# Changes at the interface of a minibinder with a response regulator receiver domain

The target is a receiver domain-containing response regulator protein from Hyphomicrobiales.

Target sequence: MWMGNRMRTIAVIDDNPSMLKGLDRLLSAHGFRVQTFTSAELFLENLAACEVDCLLLDIHLGGISGIDLQRRLTSSGTDLPVIFMTAIDNEATRQEAFDAGCVAYLRKPFLANLLIDAINKVP

The site comprises a helical stretch from Ser18 to His30, nearby Asn16, and a segment running from Lys108 to Asn113. The binder has 84 residues and meets this surface with two helices and their connecting loop.

Starting binder: QRRFRRGDTREDRRERRRLIGELDELFDELFDDPDVSFDDINQLFQVYMYFPTPGDLDAEILRRMIAVLRRFRRRARRRRRRRR

Predicted structure:
Amino acid sequence: MWMGNRMRTIAVIDDNPSMLKGLDRLLSAHGFRVQTFTSAELFLENLAACEVDCLLLDIHLGGISGIDLQRRLTSSGTDLPVIFMTAIDNEATRQEAFDAGCVAYLRKPFLANLLIDAINKVP
Amino acid sequence: QRRFRRGDTREDRRERRRLIGELDELFDELFDDPDVSFDDINQLFQVYMYFPTPGDLDAEILRRMIAVLRRFRRRARRRRRRRR
Repeated sequence: MWMGNRMRTIAVIDDNPSMLKGLDRLLSAHGFRVQTFTSAELFLENLAACEVDCLLLDIHLGGISGIDLQRRLTSSGTDLPVIFMTAIDNEATRQEAFDAGCVAYLRKPFLANLLIDAINKVP
Repeated sequence: QRRFRRGDTREDRRERRRLIGELDELFDELFDDPDVSFDDINQLFQVYMYFPTPGDLDAEILRRMIAVLRRFRRRARRRRRRRR
């Protein structure tokens, strides 16, 4: 009876609550289930209870950085696609993000359709 | 265009803070409003993405942003009245 619709769950980590609210509303309008966290630490505390298909992750967080979070996830064997977003885009940061294995890297401000397209490319 | 500090009197700084506060409140209100349409949500998010670090924009630009957000609010209020 229940059809296998893949409503994908996007976790969003950004220490700006307004950004989280905006991303929650945008992604929900596009048919995603959204879970928001203001810190990497809060995400880690809830990771085992969440079925997350993709992580949208600000690089510059107040505590554990986004790139450090991705490294922790990789070292723990968590296979979670990561899309980074950042207000500060320089070559070193971009290279570090790709070296850590992100699937996309978005400089703020970014077009909503670029974000949606990046999410839809995640298998 | 430029991050001018023209208008950096005490009164000017107070006005910019007031405008930034109003803008923050409008974004919070609109992102929570179920009567903001799908098309308007996409545009609202785009306007939000260009929202500056506080103190980087002069008051004229902040007022223009507020006018844009008030237009979204008027649309949502109109849709609410006509929803049923």

All structures and outcomes here are model predictions, and experiments might show different effects on binding. Each mutant is compared with the reference, the best design up to that point. Changes are always in the binder, and because they come in groups, their individual effects can only be inferred.

## The connecting loop and helix 2

Changing aspartate 33 to glutamine and phenylalanine 45 to glutamine is predicted to be severely damaging. No reliable binding mode emerges. In the reference, the backbone of loop residue Asp33 hydrogen-bonds to target Arg25, while Phe45 of helix 2 lies against target Gly22, Leu23, Leu26, Phe110 and Ala112. Polar glutamine probably suits this hydrophobic pocket badly.

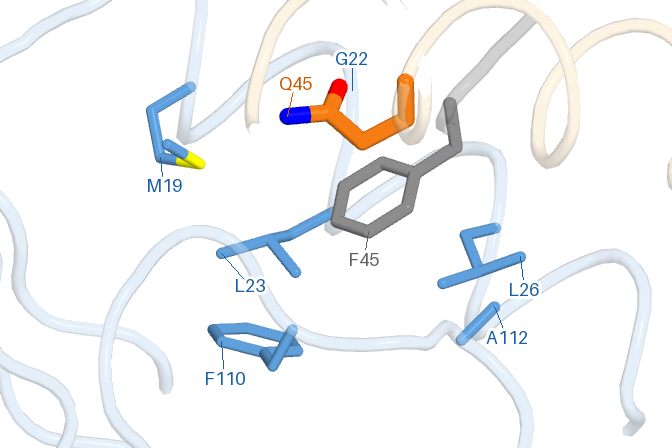
Phenylalanine 45 to glutamine, with the mutant laid onto the earlier pose near target Leu23, Leu26 and Phe110 (old side chain gray, new orange, target residues blue). Each close-up shows one of several predicted models, with close polar atoms joined by dashes; the description keeps to bonds found in a majority of the models.

The mutant with isoleucine 41 to valine and glutamine 46 to asparagine is a better predicted binder and becomes the reference. Val41 preserves the contacts with target Arg25 and Leu26. Asn46 still touches target Leu111 and adds a hydrogen bond to the backbone of target Ala112, which its shorter amide may be better placed to reach. The binder's Leu30 also gains a backbone hydrogen bond to target Arg25.

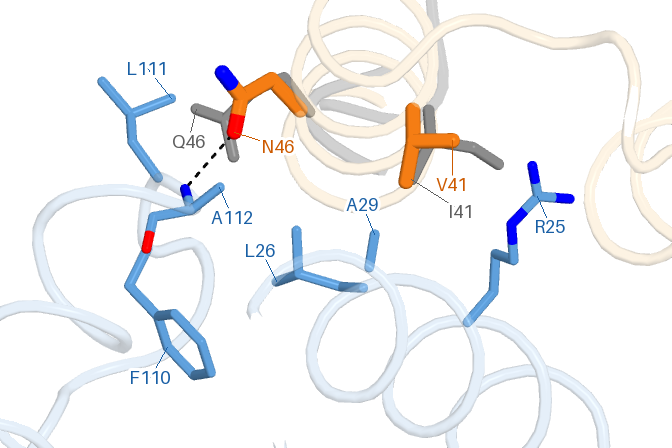
Isoleucine 41 to valine and glutamine 46 to asparagine, with target Arg25, Leu26, Leu111 and Ala112.

Aspartate 32 to phenylalanine, together with tyrosine 48 to alanine, is computed to be strongly unfavorable. Phe32, in helix 1, rests on target Arg25 and cannot replace the salt bridge to target Lys21. Ala48 loses the tyrosine's packing against target Ser18 and Met19 and its hydrogen bond to the Met19 backbone. Either loss could matter.

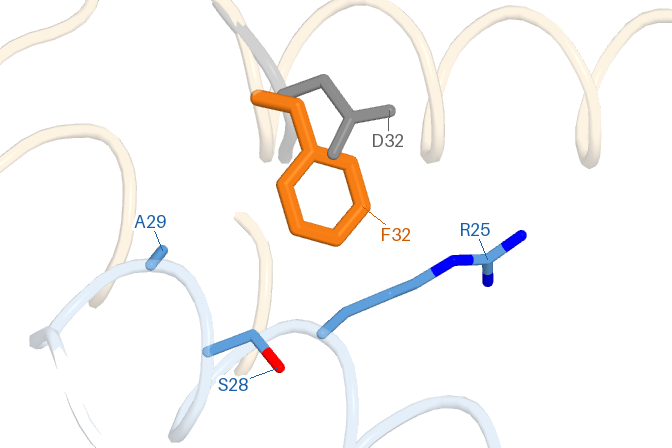
Aspartate 32 to phenylalanine, with the old binder laid onto the new pose near target Arg25, Ser28 and Ala29.

A mutant combining proline 34 to phenylalanine, valine 41 to serine, tyrosine 48 to arginine and tyrosine 50 to serine is predicted to bind far worse. Its position on the target is uncertain. Pro34 and Tyr50 only graze the target in the reference, so suspicion falls on the polar replacements for Val41 and Tyr48, which cover target Leu26 and Met19, respectively.

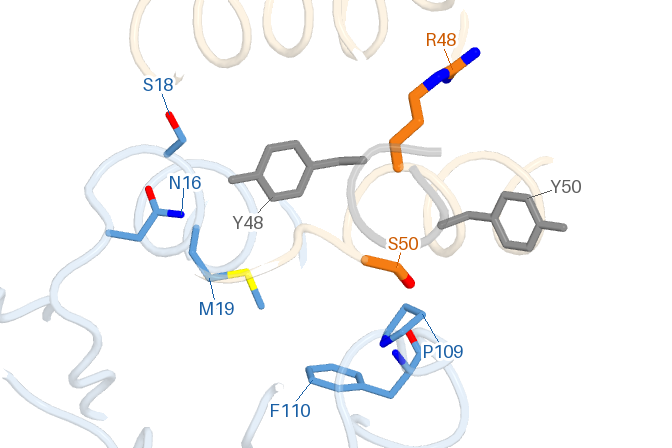
Tyrosine 48 to arginine and tyrosine 50 to serine, with target Ser18, Met19 and Pro109.

Changing phenylalanine 38 to tyrosine, asparagine 42 to threonine and tyrosine 48 to phenylalanine is predicted to be tolerated, with essentially no difference, and the reference stays. Tyr38 keeps its contacts with target Ala29 and His30 and hydrogen-bonds to the latter, perhaps replacing the bond lost at position 42. Phe48 still covers target Ser18 and Met19, suggesting that the tyrosine hydroxyl is dispensable.

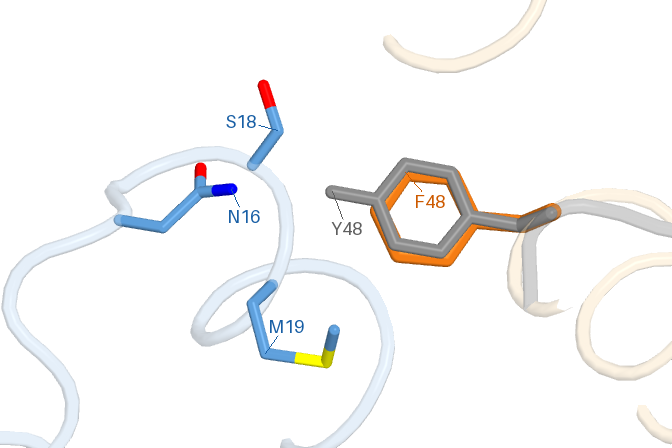
Tyrosine 48 to phenylalanine, with target Asn16, Ser18 and Met19.

## Helix 1 and the face of helix 2

With leucine 30 to methionine, phenylalanine 45 to tryptophan and tyrosine 50 to histidine, the mutant underperforms badly in silico. Trp45 retains the pocket contacts, reaches target Met19 and hydrogen-bonds to the backbone of target Phe110. However, Met30 lacks the backbone bond to target Arg25, and binder Asp28 no longer packs against target Lys21. The larger ring may disturb how helix 1 sits.

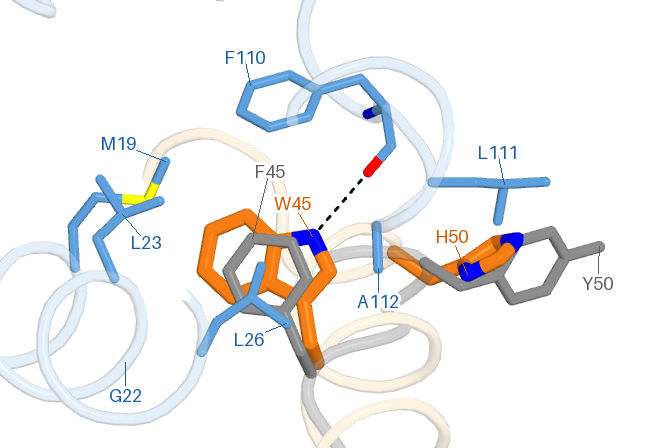
Phenylalanine 45 to tryptophan and tyrosine 50 to histidine, with target Met19, Leu26 and Phe110.

Aspartate 28 to tyrosine with asparagine 46 to tyrosine gives a much poorer predicted binder. Tyr28 contacts target Pro17 and Lys21 without the former salt bridge to the lysine. Tyr46 keeps target Leu111 but loses the bond to the target's Ala112 backbone. New hydrogen bonds to target Asn16 and Ser18 apparently do not compensate.

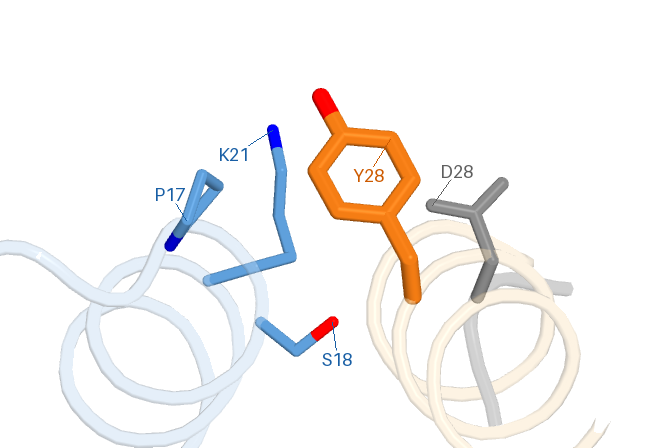
Aspartate 28 to tyrosine, with target Pro17, Ser18 and Lys21.

Leucine 30 to tyrosine, paired with asparagine 46 to tyrosine, is likewise computed to be highly unfavorable. The model finds no dependable placement. The original residues hydrogen-bond to target Arg25 and Ala112, respectively, and bulky rings may be incompatible with that close approach.

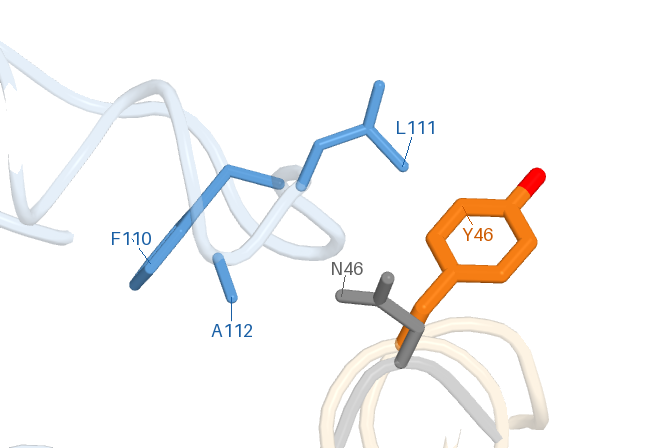
Asparagine 46 to tyrosine, with target Phe110, Leu111 and Ala112.

Changing leucine 30 to proline and aspartate 32 to serine is predicted to be very damaging. Neither new residue holds a lasting contact, so the Asp32 salt bridge to target Lys21 disappears, as do the backbone bonds from binder positions 30 and 31 to target Arg25. Proline, which lacks an amide hydrogen, may distort helix 1.

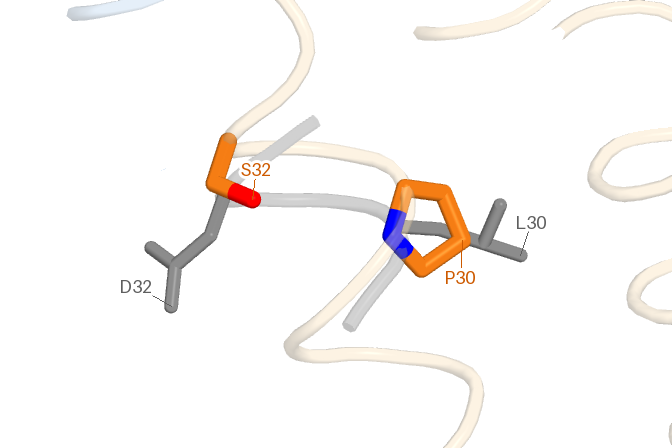
Aspartate 32 to serine and leucine 30 to proline, with the old binder laid onto the new pose and no target residue close enough to draw.

The combination of phenylalanine 31 to leucine, proline 34 to aspartate, tyrosine 48 to histidine and tyrosine 50 to valine is computed to be roughly neutral and is not retained. Leu31 reproduces the contacts with target Lys21, Gly22 and Arg25, so an aromatic ring seems unnecessary there. His48 trades the tyrosine's contacts for a hydrogen bond to target Ser18, while positions 34 and 50 remain peripheral.

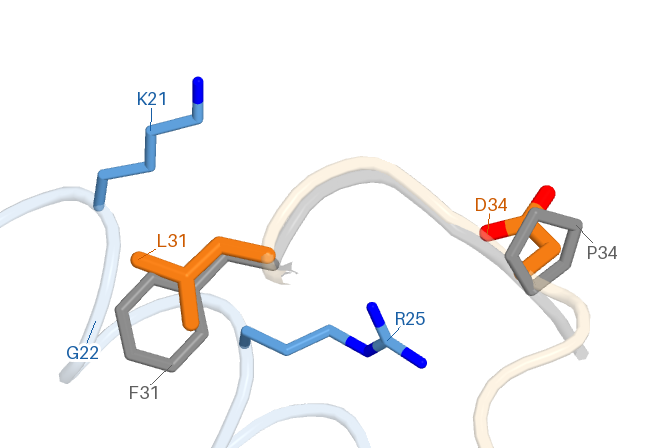
Phenylalanine 31 to leucine and proline 34 to aspartate, with target Lys21, Gly22 and Arg25.

## Along helix 2 and across to helix 1

A mutant carrying tyrosine 48 to phenylalanine, tyrosine 50 to tryptophan and proline 52 to leucine outperforms the reference in silico and replaces it. Phe48 stays against target Ser18 and Met19, and Trp50 makes no persistent contact. Leu52 reaches target Met19, which the proline did not. This added hydrophobic cover, possibly with a more regular end to helix 2, is a plausible source of the gain.

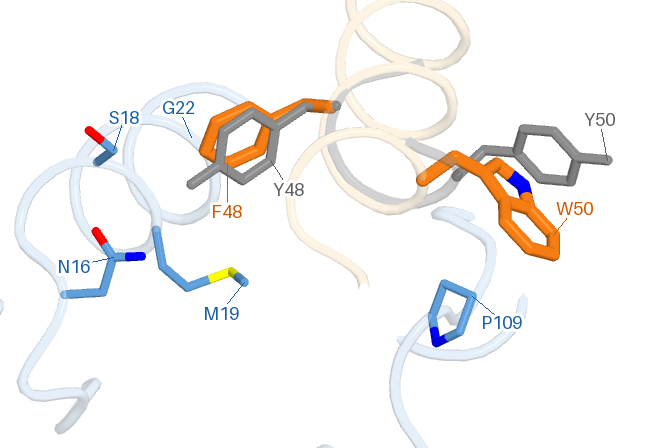
Tyrosine 48 to phenylalanine and tyrosine 50 to tryptophan, with target Ser18, Met19 and Pro109.

Aspartate 28 to leucine, asparagine 42 to glycine and phenylalanine 45 to tryptophan together yield a poorer predicted binder. Leu28 touches target Lys21 but cannot pair with its charge. Gly42 gives up the hydrogen bond to target His30 and may loosen the helix. Trp45 again adds contact with target Met19 and a bond to the target's Phe110 backbone, without rescuing the mutant.

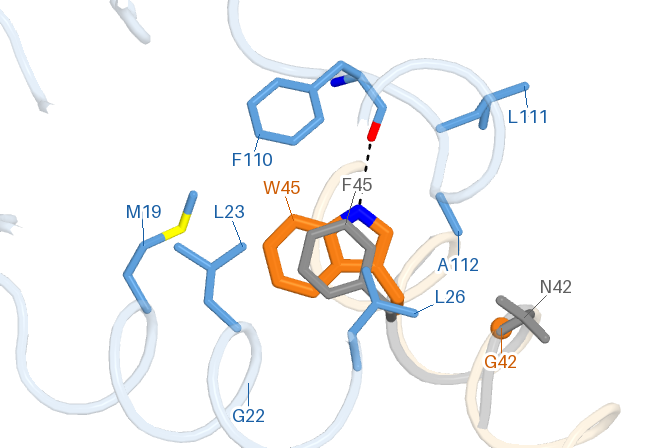
Phenylalanine 45 to tryptophan and asparagine 42 to glycine, with target Met19, Leu26, Phe110 and Ala112.

The mutant with valine 41 to tryptophan and asparagine 46 to tyrosine is predicted to bind much worse. Trp41 still meets target Arg25 and Leu26, and Tyr46 spreads across target Pro109, Phe110 and Leu111. Yet hydrogen bonds to target Arg25, His30 and Ala112 are lost, suggesting that the extra bulk pushes polar partners apart.

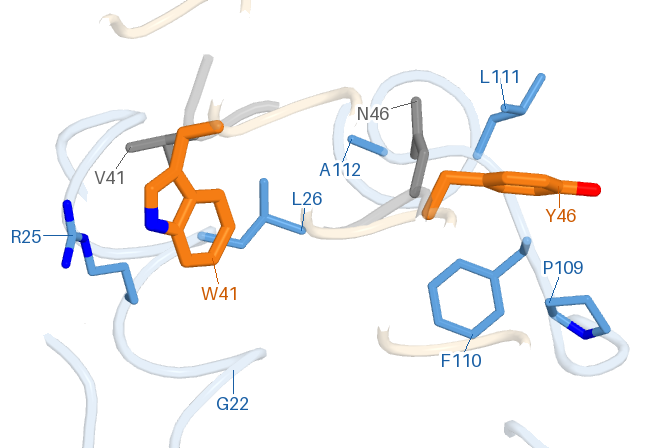
Valine 41 to tryptophan and asparagine 46 to tyrosine, with target Arg25, Leu26, Phe110 and Leu111.

Changing phenylalanine 31 to glutamate, valine 36 to aspartate, phenylalanine 45 to valine and methionine 49 to tyrosine is computed to be very unfavorable. No trustworthy complex forms. Acids replace two hydrophobic residues whose backbones bond to target Arg25, and valine is probably too short for the central pocket. Tyrosine also replaces the flexible chain lying between target Met19 and residues 108 to 110.

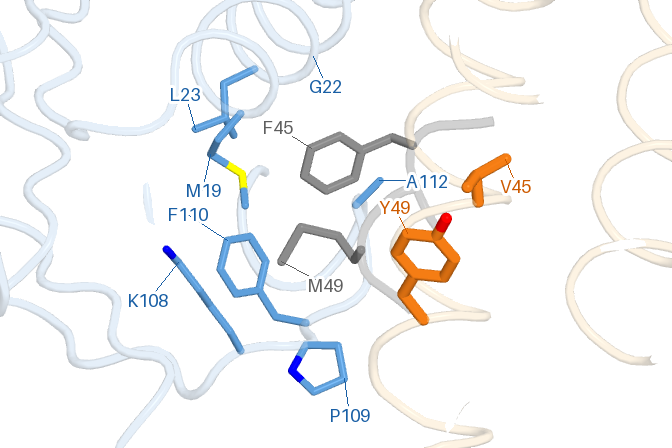
Methionine 49 to tyrosine and phenylalanine 45 to valine, with the mutant laid onto the earlier pose near target Met19, Leu23 and Phe110.

## The flanks and center of the interface

With aspartate 28 to lysine, aspartate 32 to alanine and methionine 49 to glutamate, the design is a far poorer predicted binder. The salt bridges to target Lys21 vanish, and Lys28 brings a like charge into the vicinity. Glu49 loses contact with target Lys108 and sets a carboxylate against hydrophobic target Met19, Pro109 and Phe110, probably at a desolvation cost.

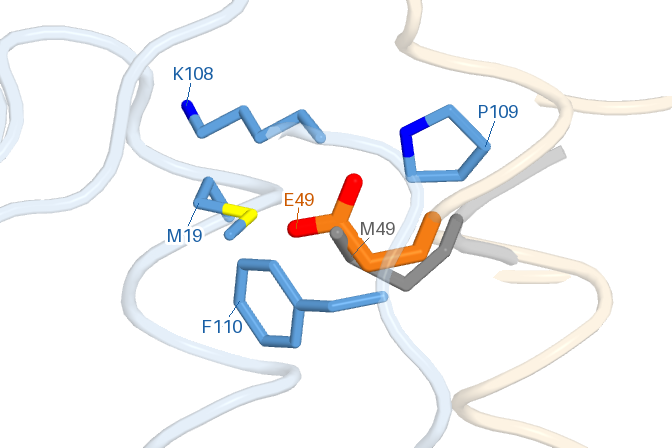
Methionine 49 to glutamate, with target Met19, Lys108, Pro109 and Phe110.

A mutant combining aspartate 28 to glycine, proline 34 to leucine, valine 36 to lysine and phenylalanine 38 to isoleucine underperforms greatly in silico. Gly28, Leu34 and Lys36 have no stable partners, and Ile38 keeps target Ala29 but not His30. The salt bridges to target Lys21 and the backbone bonds from binder positions 30 and 36 to target Arg25 disappear, suggesting that this flank loses its anchoring.

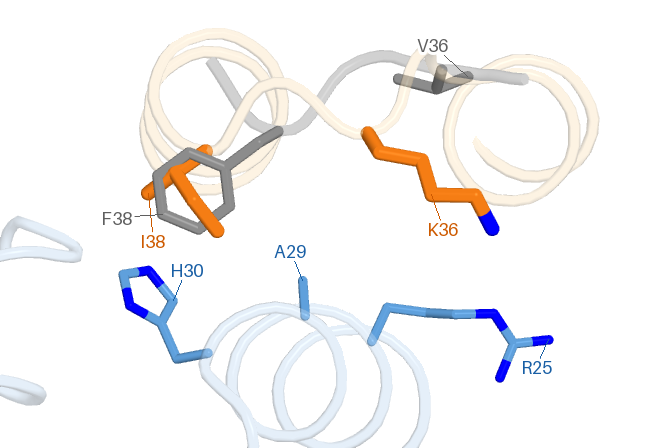
Phenylalanine 38 to isoleucine and valine 36 to lysine, with target Arg25, Ala29 and His30.

Changing phenylalanine 31 to leucine, phenylalanine 38 to leucine, phenylalanine 48 to histidine and proline 54 to glutamate is predicted to be advantageous, and this mutant becomes the reference. Both leucines preserve the earlier contacts, while His48 only brushes the target and Glu54 lightly touches target Pro109. Binder Leu52 now also reaches target Ser18, and binder Thr53 meets target Lys108. Closer seating of this end of helix 2 may outweigh the loss of the bond from binder Val36 to target Arg25.

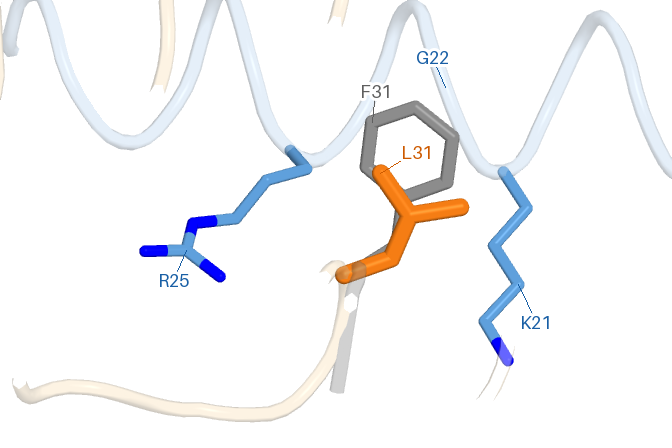
Phenylalanine 31 to leucine, with target Lys21, Gly22 and Arg25.

Leucine 31 to glutamine with phenylalanine 45 to leucine is predicted to bind worse. Gln31 keeps its backbone bond but no longer packs against target Gly22 or Arg25. Leu45 retains target Gly22, Leu26 and Ala112 while losing Leu23, Phe110 and Leu111, so it appears to underfill the pocket.

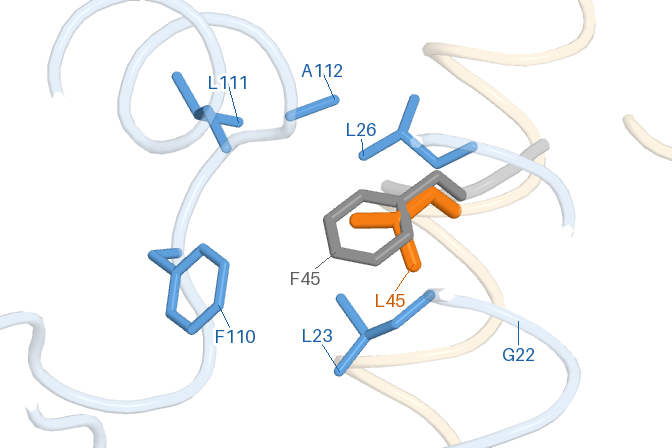
Phenylalanine 45 to leucine, with target Leu23, Leu26, Phe110 and Leu111.

The set of aspartate 28 to glutamate, leucine 38 to tryptophan, methionine 49 to tyrosine and leucine 52 to tryptophan is computed to be strongly unfavorable. Glu28 keeps the charge but not the salt bridge to target Lys21, hinting that length matters too. Trp38 loses target Ala29, and Trp52 loses target Met19. Tyr49 has the same partners as methionine, so the contacts do not reveal its role.

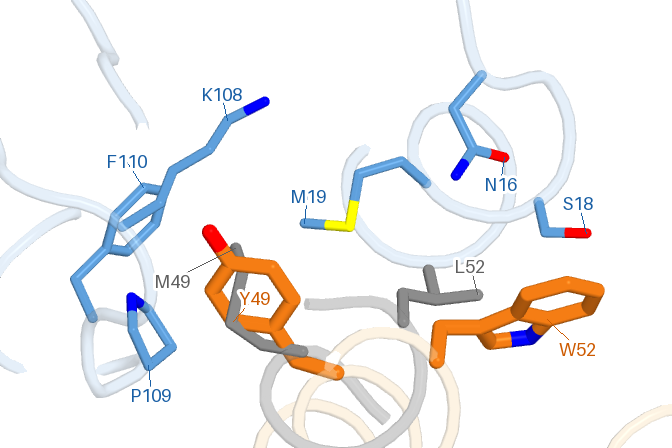
Methionine 49 to tyrosine and leucine 52 to tryptophan, with target Ser18, Met19, Pro109 and Phe110.

## The overall interface

The best design carries Leu31, Leu38, Val41, Asn46, His48, Trp50, Leu52 and Glu54. It is predicted to bind far better than the starting binder, with a confidently modelled interface.

Final binder: QRRFRRGDTREDRRERRRLIGELDELFDELLDDPDVSLDDVNQLFNVHMWFLTEGDLDAEILRRMIAVLRRFRRRARRRRRRRR

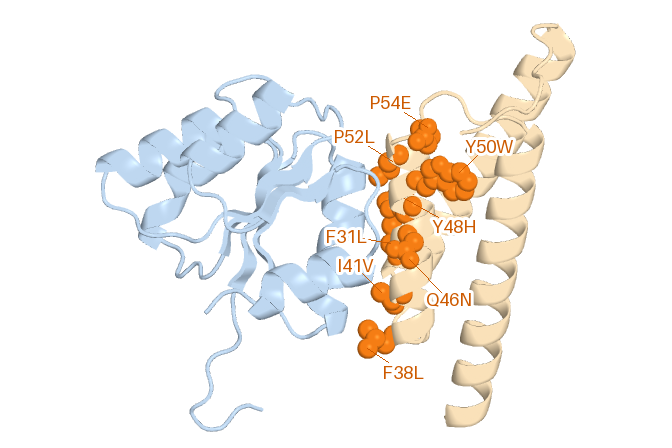
The final complex, with the target pale blue, the binder pale orange and side chains that differ from the start as orange spheres.

The predictions favor a hydrophobic center with closely fitted side chains: Phe45 in the pocket lined by target Leu23, Leu26 and Phe110, flexible Met49 between target Met19 and Pro109, compact Val41 on target Leu26, and Leu52 over target Met19. Leucine suffices at binder positions 31 and 38, and position 48 accepts tyrosine, phenylalanine or histidine. Positions 34 and 50 contribute little direct contact.

Around this center, the predictions favor short polar groups: Asp28 and Asp32 paired with target Lys21, Asn46 bonded to the target's Ala112 backbone, and a hydrogen-bond partner for target His30, such as Asn42. The binder backbone at Leu30, Leu31 and Asp33 should stay within reach of target Arg25.

Although no change was tested alone, the predictions argue against replacing either aspartate, Leu30 or Phe45, putting polar or charged groups on the hydrophobic center, and crowding positions 41, 46 and 49 with large rings, even when those rings touch more of the target.